Mutating an antibody Fv against a Phytophthora megakarya RxLR effector

The target, an RxLR effector protein from Phytophthora megakarya, or possibly one domain of it: MIGKTNPVSDFSMITLGMMLKDVQFKQKMFKIWDKVPLPEIMHKLGASNLKDKKVAEMVTEYVQRLNRQTP

The starting antibody Fv: VH: EVQLVESGAEVKKPGASVKVSCKASGYNFTRSLLHWVRQAPGQRLEWMGWIDPKTGYAKYSQKFQDRVTITRDTSASTAYMELSSLRSEDTAIYYCARAKWVRVNTETGHARYALDYWGQGTLVTVSS VL: QSALTQPASVSGSPGQSITISCTGTSSDVGEGNSMSWFQQHPGKAPKLMLYDVSKRPSGVSSRFSGSKSGNTASLTISGLQAEDEADYYCSSTDMYATAVFGGGTKLTVL

In silico complex, binder last:
Amino acid sequence: MIGKTNPVSDFSMITLGMMLKDVQFKQKMFKIWDKVPLPEIMHKLGASNLKDKKVAEMVTEYVQRLNRQTP
Amino acid sequence: EVQLVESGAEVKKPGASVKVSCKASGYNFTRSLLHWVRQAPGQRLEWMGWIDPKTGYAKYSQKFQDRVTITRDTSASTAYMELSSLRSEDTAIYYCARAKWVRVNTETGHARYALDYWGQGTLVTVSS
Amino acid sequence: QSALTQPASVSGSPGQSITISCTGTSSDVGEGNSMSWFQQHPGKAPKLMLYDVSKRPSGVSSRFSGSKSGNTASLTISGLQAEDEADYYCSSTDMYATAVFGGGTKLTVL
């Protein structure tokens, strides 16, 4: 389980809620998201979660983290 | 500057396969999707698929999924598109293009992307 | 199957403004898909002129503008110049990053 994506639990509302509250947990989850293509992350989150401003900001944070790793 | 440089033109017979390469420079190859798009003479641009170089996962258009394989070599910053069982209708210019993530539209819940840089194109001619 | 409809050709004189339309369905154009416009000169790769309906990449002239209403996206070129003579393609990119292209519009500058 650790180190593999779980299609339901890794992108669930409960997991997202924990990511919004706990920076260390968020960073751990971002490393798990790194194993998934960005469009699939967006698909698994779904339109309803992406309409939530806090979730959209967190996704933006994730993408900016990827871009900061660009040389 | 961002550049995508494709391999040279190819002439193939029906039934053969072709593998086109696309070497990226000027950005982190693993952090953006790379698309393959073709254009037959006098016809519209046609999306074939993309690869996420970070994971190696590829998504294909339904039309091509049985004949196309998209791969990458991260150490060479290079993507490849292989099209098998070639027909004369596959005569086209094959482009690679980088997809830049733009933003999430919170009104619709949709992520948005743009194809901002393109390779110069690879002409593949299929003739008997 | 999903196709974006563009006029086959448009023409204008130097200094005029022209508009190229791109019509699809609510699932292609109307649902907040990313709309892009590409310019393609003969023998050259497409160049991104507009993305996210109306945004211009760095280095693209402000003479190029974009809009969307209902299921139709529009590209407007003001102050038409001879170098604008090219084929123009609209594109819709969905949430899965899949892309669909219009049939293209040949712009002739007379």

The site was mostly helical. It ran from Trp33 to His43, through a short loop at Val36 and Pro37, and took in Leu50, Lys51 and the stretch from Ala56 to Pro71. The heavy-chain loops made most of the starting contacts. Antibody residues carry the prefix H: or L: for heavy or light chain and are numbered sequentially along each chain; residues without a prefix belong to the target.

All structures and binding effects came from computer models, and none was measured. Each mutant was built on the working design, the best up to that point, and compared with it.

Mutant 1. As a result of H:R31F + H:K54N + H:V104W, a great deal of predicted affinity was lost. H:Arg31 had rested on Leu66 and hydrogen-bonded to Gln69. H:Lys54 had lain against Asp34, bonding to Tyr62 and the Val36 backbone, and H:Val104 had contacted Leu50 and Ala56. The mutant could not be placed reliably, so lost polar contacts and crowding by tryptophan were only possible explanations.

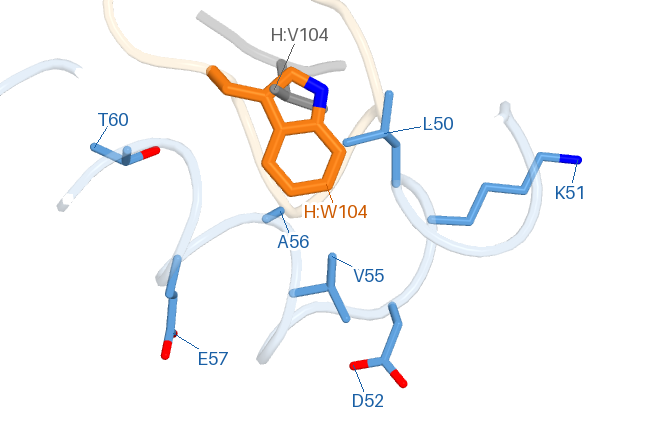
H:V104W, laid onto the earlier design's pose near Leu50, Ala56 and Thr60, with the old side chain gray, the new one orange and target residues blue. The close-ups each come from a single predicted structure, whose polar contacts are dashed; a bond that most other predictions lack is treated as absent in the text.

Mutant 2. Against the working design, H:R31I was predicted to win on binding. Isoleucine gave up the hydrogen bond to Gln69 but kept Leu66 and added Asn67, while H:Lys54 gained a bond to the Asp34 backbone. A compact hydrophobic side chain apparently suited the surface around Leu66 better than a long, charged one. This became the working design.

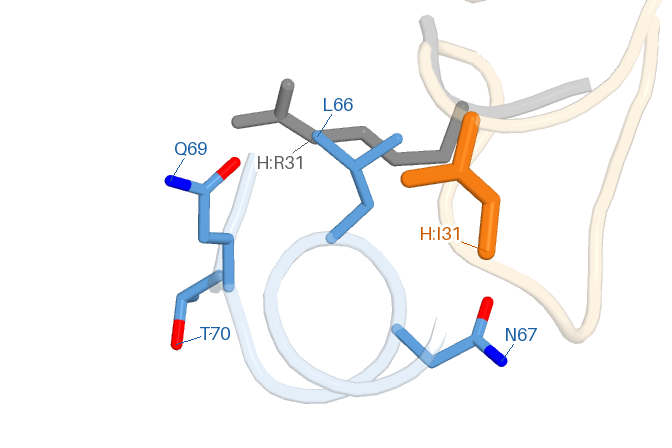
H:R31I beside Leu66, Asn67 and Gln69.

Mutant 3. With H:Y113V, the binder's modelled affinity fell. The tyrosine had only grazed Leu38, Pro39 and Met42, but valine made no lasting contact at all, and the new bond from H:Lys54 to Asp34 disappeared. The large ring may have helped cover this hydrophobic patch or support its own loop, so the light contact probably understated its role.

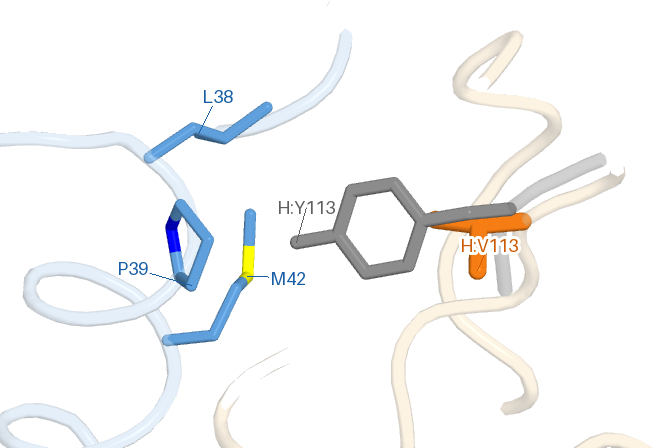
H:Y113V facing Leu38, Pro39 and Met42.

Mutant 4. The H:W101F + H:H110S mutant was predicted to associate with the target more readily than the working design. Phenylalanine kept the tryptophan's contacts with Leu38 and Val63 and let go of Thr60. H:Ser110 brushed Leu50, where histidine had made no stable contact. L:Met95 reached His43, although H:Asn28 left Pro71 and H:Lys54 lost its bond to the Asp34 backbone. Smaller side chains may have let the loop sit better, but neither mutation could be credited alone. Both were carried forward.

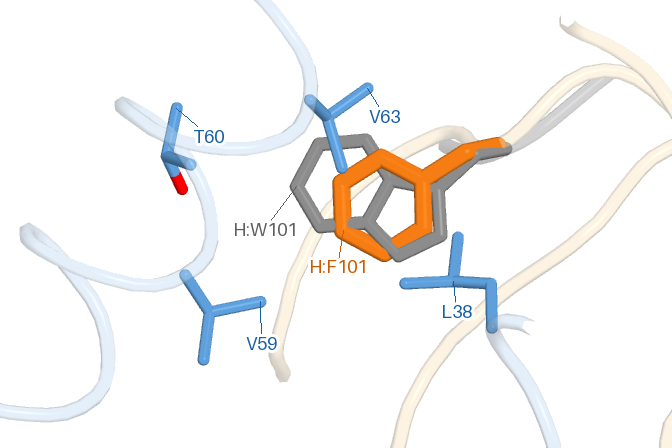
H:W101F among Leu38, Val59, Thr60 and Val63.

Mutant 5. H:Y27M + H:S110Y seemed, in the prediction, to hurt binding. Neither tyrosine nor methionine at H:27 engaged the target consistently, and H:Tyr110 lost the serine's faint touch on Leu50. So small a change in contacts hardly explained the result; an effect on loop shape was possible.

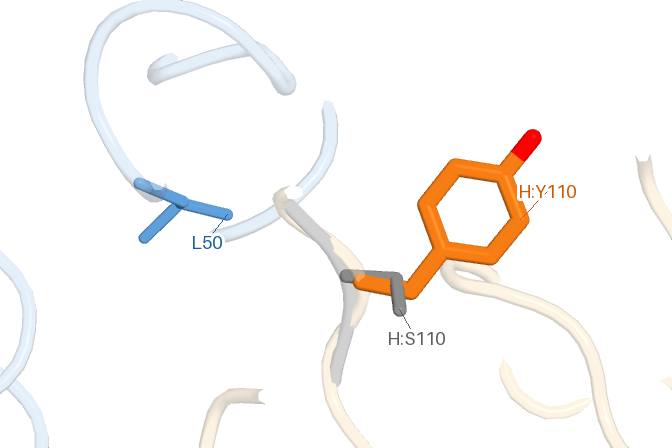
H:S110Y near Leu50.

Mutant 6. H:D52G + H:Y57L + H:F101Y cost a large amount of computed affinity. Glycine kept only a trace of the aspartate's contact with Pro37, while leucine stayed on Pro37 and also met Glu40. H:Tyr101 held Leu38, traded Val63 for Leu66 and hydrogen-bonded to Asn67 through backbone. The whole pose moved, gaining contacts at Gln69 and Pro71 but pulling H:Lys54 off Asp34 and Val36, and H:Ile31 off Asn67. New contacts near the target's tail apparently could not replace the hold around Pro37.

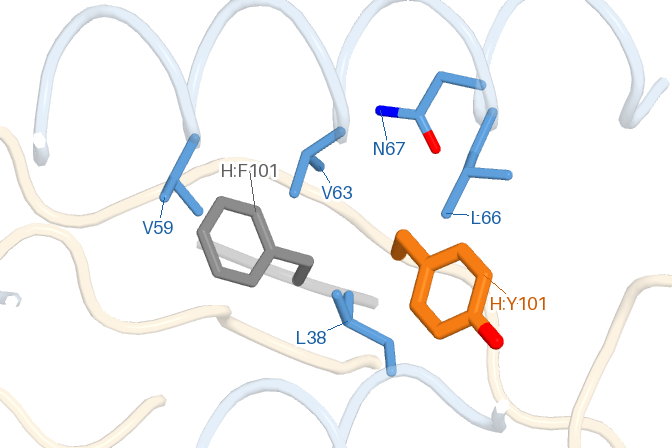
H:F101Y with Leu38, Val63, Leu66 and Asn67.

Mutant 7. In the models, H:Y27F + H:K54D lost heavily to the working design. Position H:27 again stayed clear of the target. H:Lys54 had contacted Asp34 and Leu66 and bonded to Tyr62 and the Val36 backbone; aspartate kept none of this, and neighbouring H:Thr55 came away from Lys35 and Val36. Added contacts at Pro71 and Met42 did not compensate. The lysine was the likelier loss, since aspartate is short, cannot donate those bonds and could be repelled by Asp34.

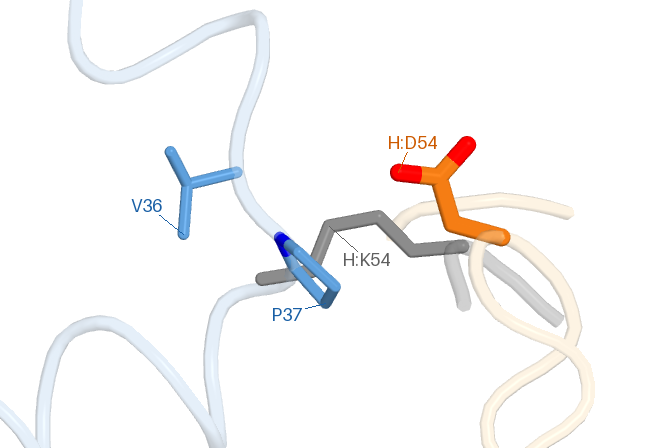
H:K54D near Val36 and Pro37, with the old binder laid onto the new pose.

Mutant 8. When the binder carried H:L33F + H:A111S + H:Y113M, its predicted affinity dropped sharply. H:Leu33 had sat on Pro39 and H:Ala111 on Met42, with H:Tyr113 skimming both and Leu38. No dependable pose emerged. Adding bulk, adding polarity and removing a ring, all over the same hydrophobic patch, may have spoiled the fit, but the effects could not be separated.

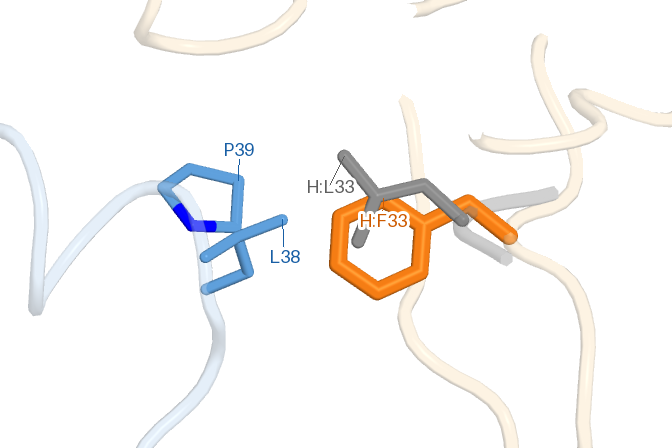
H:L33F next to Leu38 and Pro39.

Mutant 9. The H:T106E mutant was expected to bind about as readily as the working design. Threonine had leaned on Lys51, whereas glutamate lay against Lys53 and Ala56. A negative charge among lysines might look attractive, but no salt bridge appeared, and exposed charges often gain little in water. Threonine stayed.

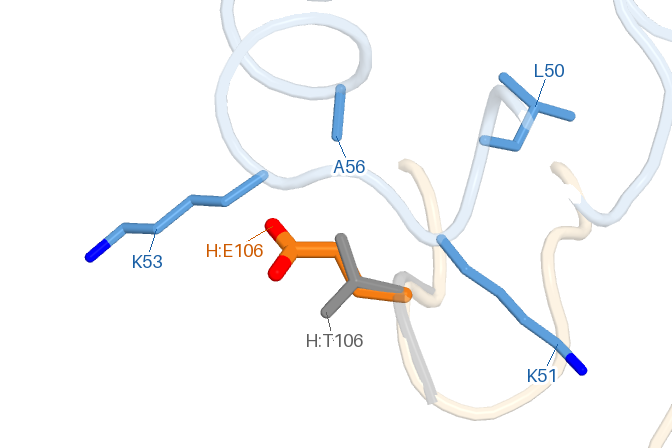
H:T106E among Leu50, Lys51, Lys53 and Ala56.

Mutant 10. H:D52E + L:Y96D appeared binding-neutral in the prediction. The longer glutamate stayed on Pro37 and added a hydrogen bond to the Leu38 backbone. L:Asp96 gave up the tyrosine's packing and hydrogen bond with His43, only skimming it and Pro39. H:Trp50 left Pro37, H:Phe101 reached Met42, and H:Lys54 exchanged its Tyr62 bond and Asp34 packing for a bond to the Asp34 backbone. Gains and losses may have cancelled, and neither mutation was kept.

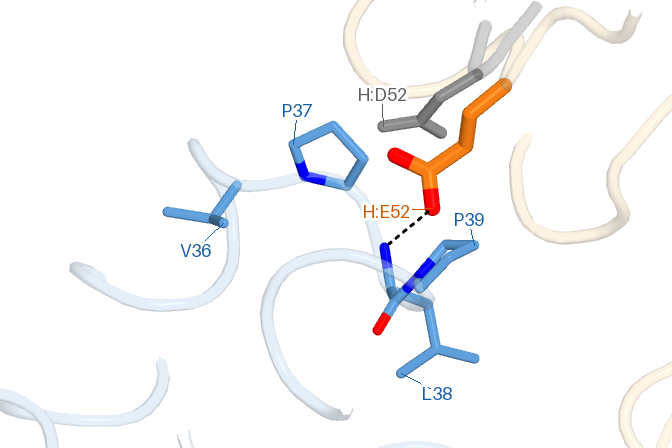
H:D52E beside Val36, Pro37, Leu38 and Pro39.

Mutant 11. With H:T55Q + H:G109I, much of the modelled affinity was lost. H:Thr55 had nestled against Lys35 and Val36, and H:Gly109 had lain lightly along Gly46, Ala47, Leu50 and Lys51. The models settled on no trustworthy arrangement. Either larger side chain might have lacked room, and replacing glycine could also have strained the loop.

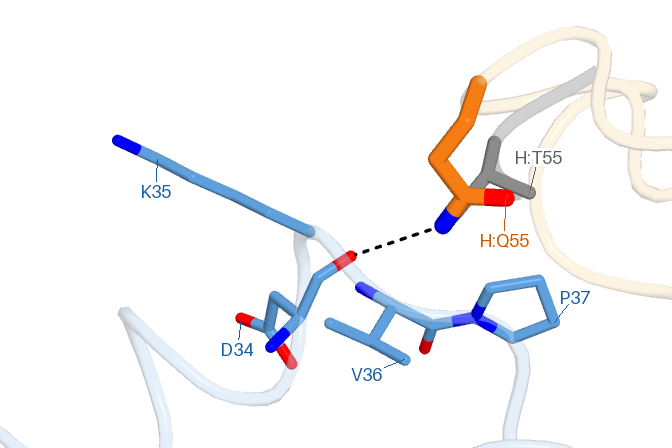
H:T55Q alongside Asp34, Lys35, Val36 and Pro37.

Mutant 12. H:N105D + H:T108I + L:Y96G beat the working design on predicted binding. H:Asp105 just reached Leu50, which asparagine had not held, and H:Ile108 brushed Ala47 and Lys51 as threonine had. L:Gly96 surrendered the tyrosine's contacts with His43 and only grazed Pro39, but L:Met95 now packed against Met42 and H:Asn28 returned to Pro71. Removing the ring may have let the light-chain loop settle closer, although no mutation was tested alone. All three entered the working design.

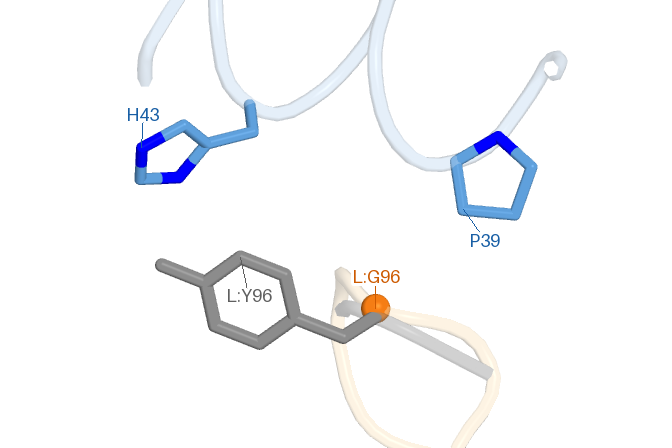
L:Y96G near Pro39 and His43.

Mutant 13. With H:S32Y, computed affinity held roughly steady. Serine had no persistent contact, and the much larger tyrosine only glanced off Asn67. There seemed to be room for a ring but little surface for it to bury, and serine was retained.

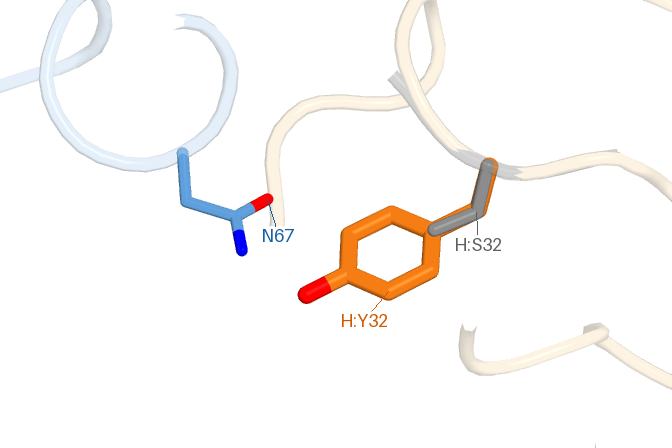
H:S32Y near Asn67.

Mutant 14. The H:V104I + L:N33Q mutant was predicted to associate about as readily as the working design. Isoleucine kept the valine's contacts with Leu50, Ala56 and Val59 and extended to Met42, while L:33 remained off the target. Valine probably filled this hydrophobic spot well enough already, and the pair was not adopted.

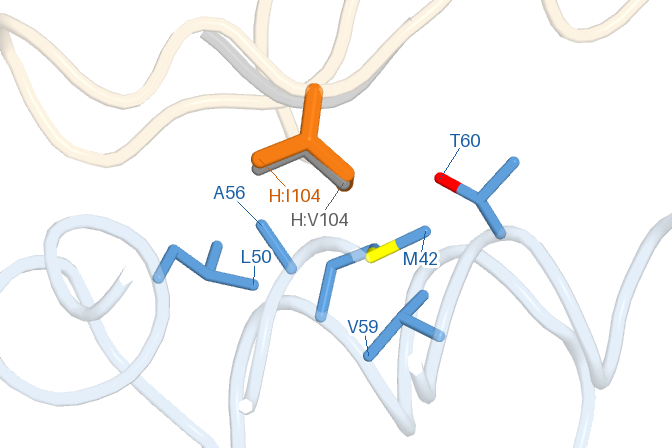
H:V104I among Met42, Leu50, Ala56 and Val59.

Mutant 15. H:E107D seemed to make little difference to modelled binding. Both acids made only marginal contact with Lys51. Shortening a peripheral side chain while keeping its charge presumably left little to change, and glutamate remained.

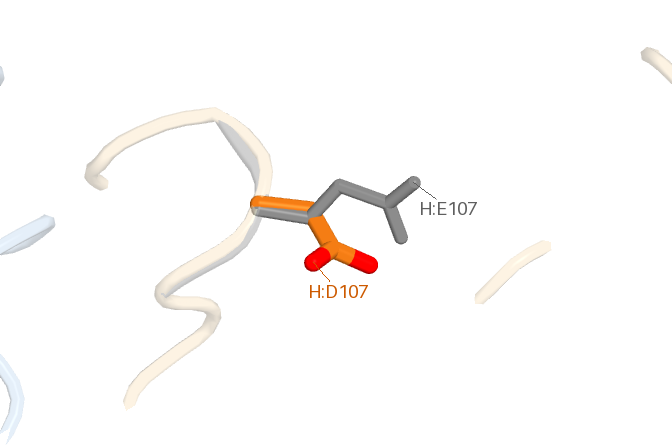
H:E107D, with no target residue close enough to be drawn.

Mutant 16. As a result of H:Y57K + L:T98V, predicted affinity was neither clearly gained nor lost. Lysine lay on Pro37 as tyrosine had, perhaps because its methylene chain could stand in for the ring. L:98 engaged the target in neither form. H:Lys54 gained a bond to the Trp33 backbone and H:Asn28 left Pro71. The working design stood.

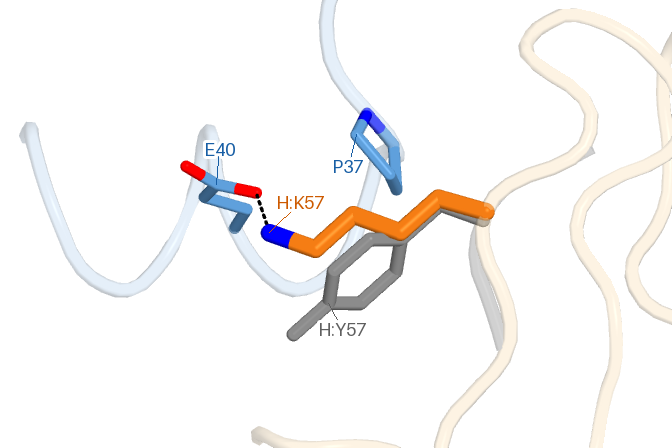
H:Y57K with Pro37 and Glu40.

The best design overall was mutant 12, which carried H:R31I + H:W101F + H:N105D + H:T108I + H:H110S + L:Y96G. It was predicted to bind far better than the start, with a confidently modelled interface.

Its sequence: VH: EVQLVESGAEVKKPGASVKVSCKASGYNFTISLLHWVRQAPGQRLEWMGWIDPKTGYAKYSQKFQDRVTITRDTSASTAYMELSSLRSEDTAIYYCARAKFVRVDTEIGSARYALDYWGQGTLVTVSS VL: QSALTQPASVSGSPGQSITISCTGTSSDVGEGNSMSWFQQHPGKAPKLMLYDVSKRPSGVSSRFSGSKSGNTASLTISGLQAEDEADYYCSSTDMGATAVFGGGTKLTVL

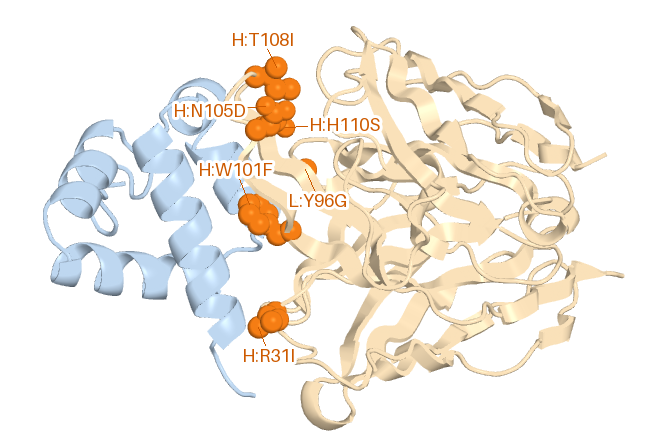
The whole final complex, with the target pale blue, the binder pale orange and side chains that differ from the start as orange spheres.

So what did this target want? The predictions favored close, largely hydrophobic cover of Pro37, Leu38, Pro39 and Met42. H:Leu33 and H:Trp50 lay on Pro39, H:Phe101 spanned Leu38, Met42 and Val63, and H:Ala111 and L:Met95 met Met42. At H:113, beside Leu38, tyrosine was preferred to valine. On the flanks, the models favored branched aliphatic side chains: isoleucine at H:31 against Leu66, and valine or isoleucine at H:104 against Leu50, Ala56 and Val59.

Among the polar contacts, the predictions favored keeping lysine at H:54, reaching the Val36 backbone near Asp34, with a compact threonine beside it. The starting hydrogen bonds from H:31 to Gln69 and from L:96 to His43 were dispensable, and the substitutions at H:32, H:106 and H:107 changed little.

The models argued against shortening H:54 or reversing its charge, against stripping the Pro37 contact from H:52, and against extra bulk at H:33, H:55, H:109 or H:110, or a tryptophan at H:104. Those warnings all came from combined mutations, so each remained an inference.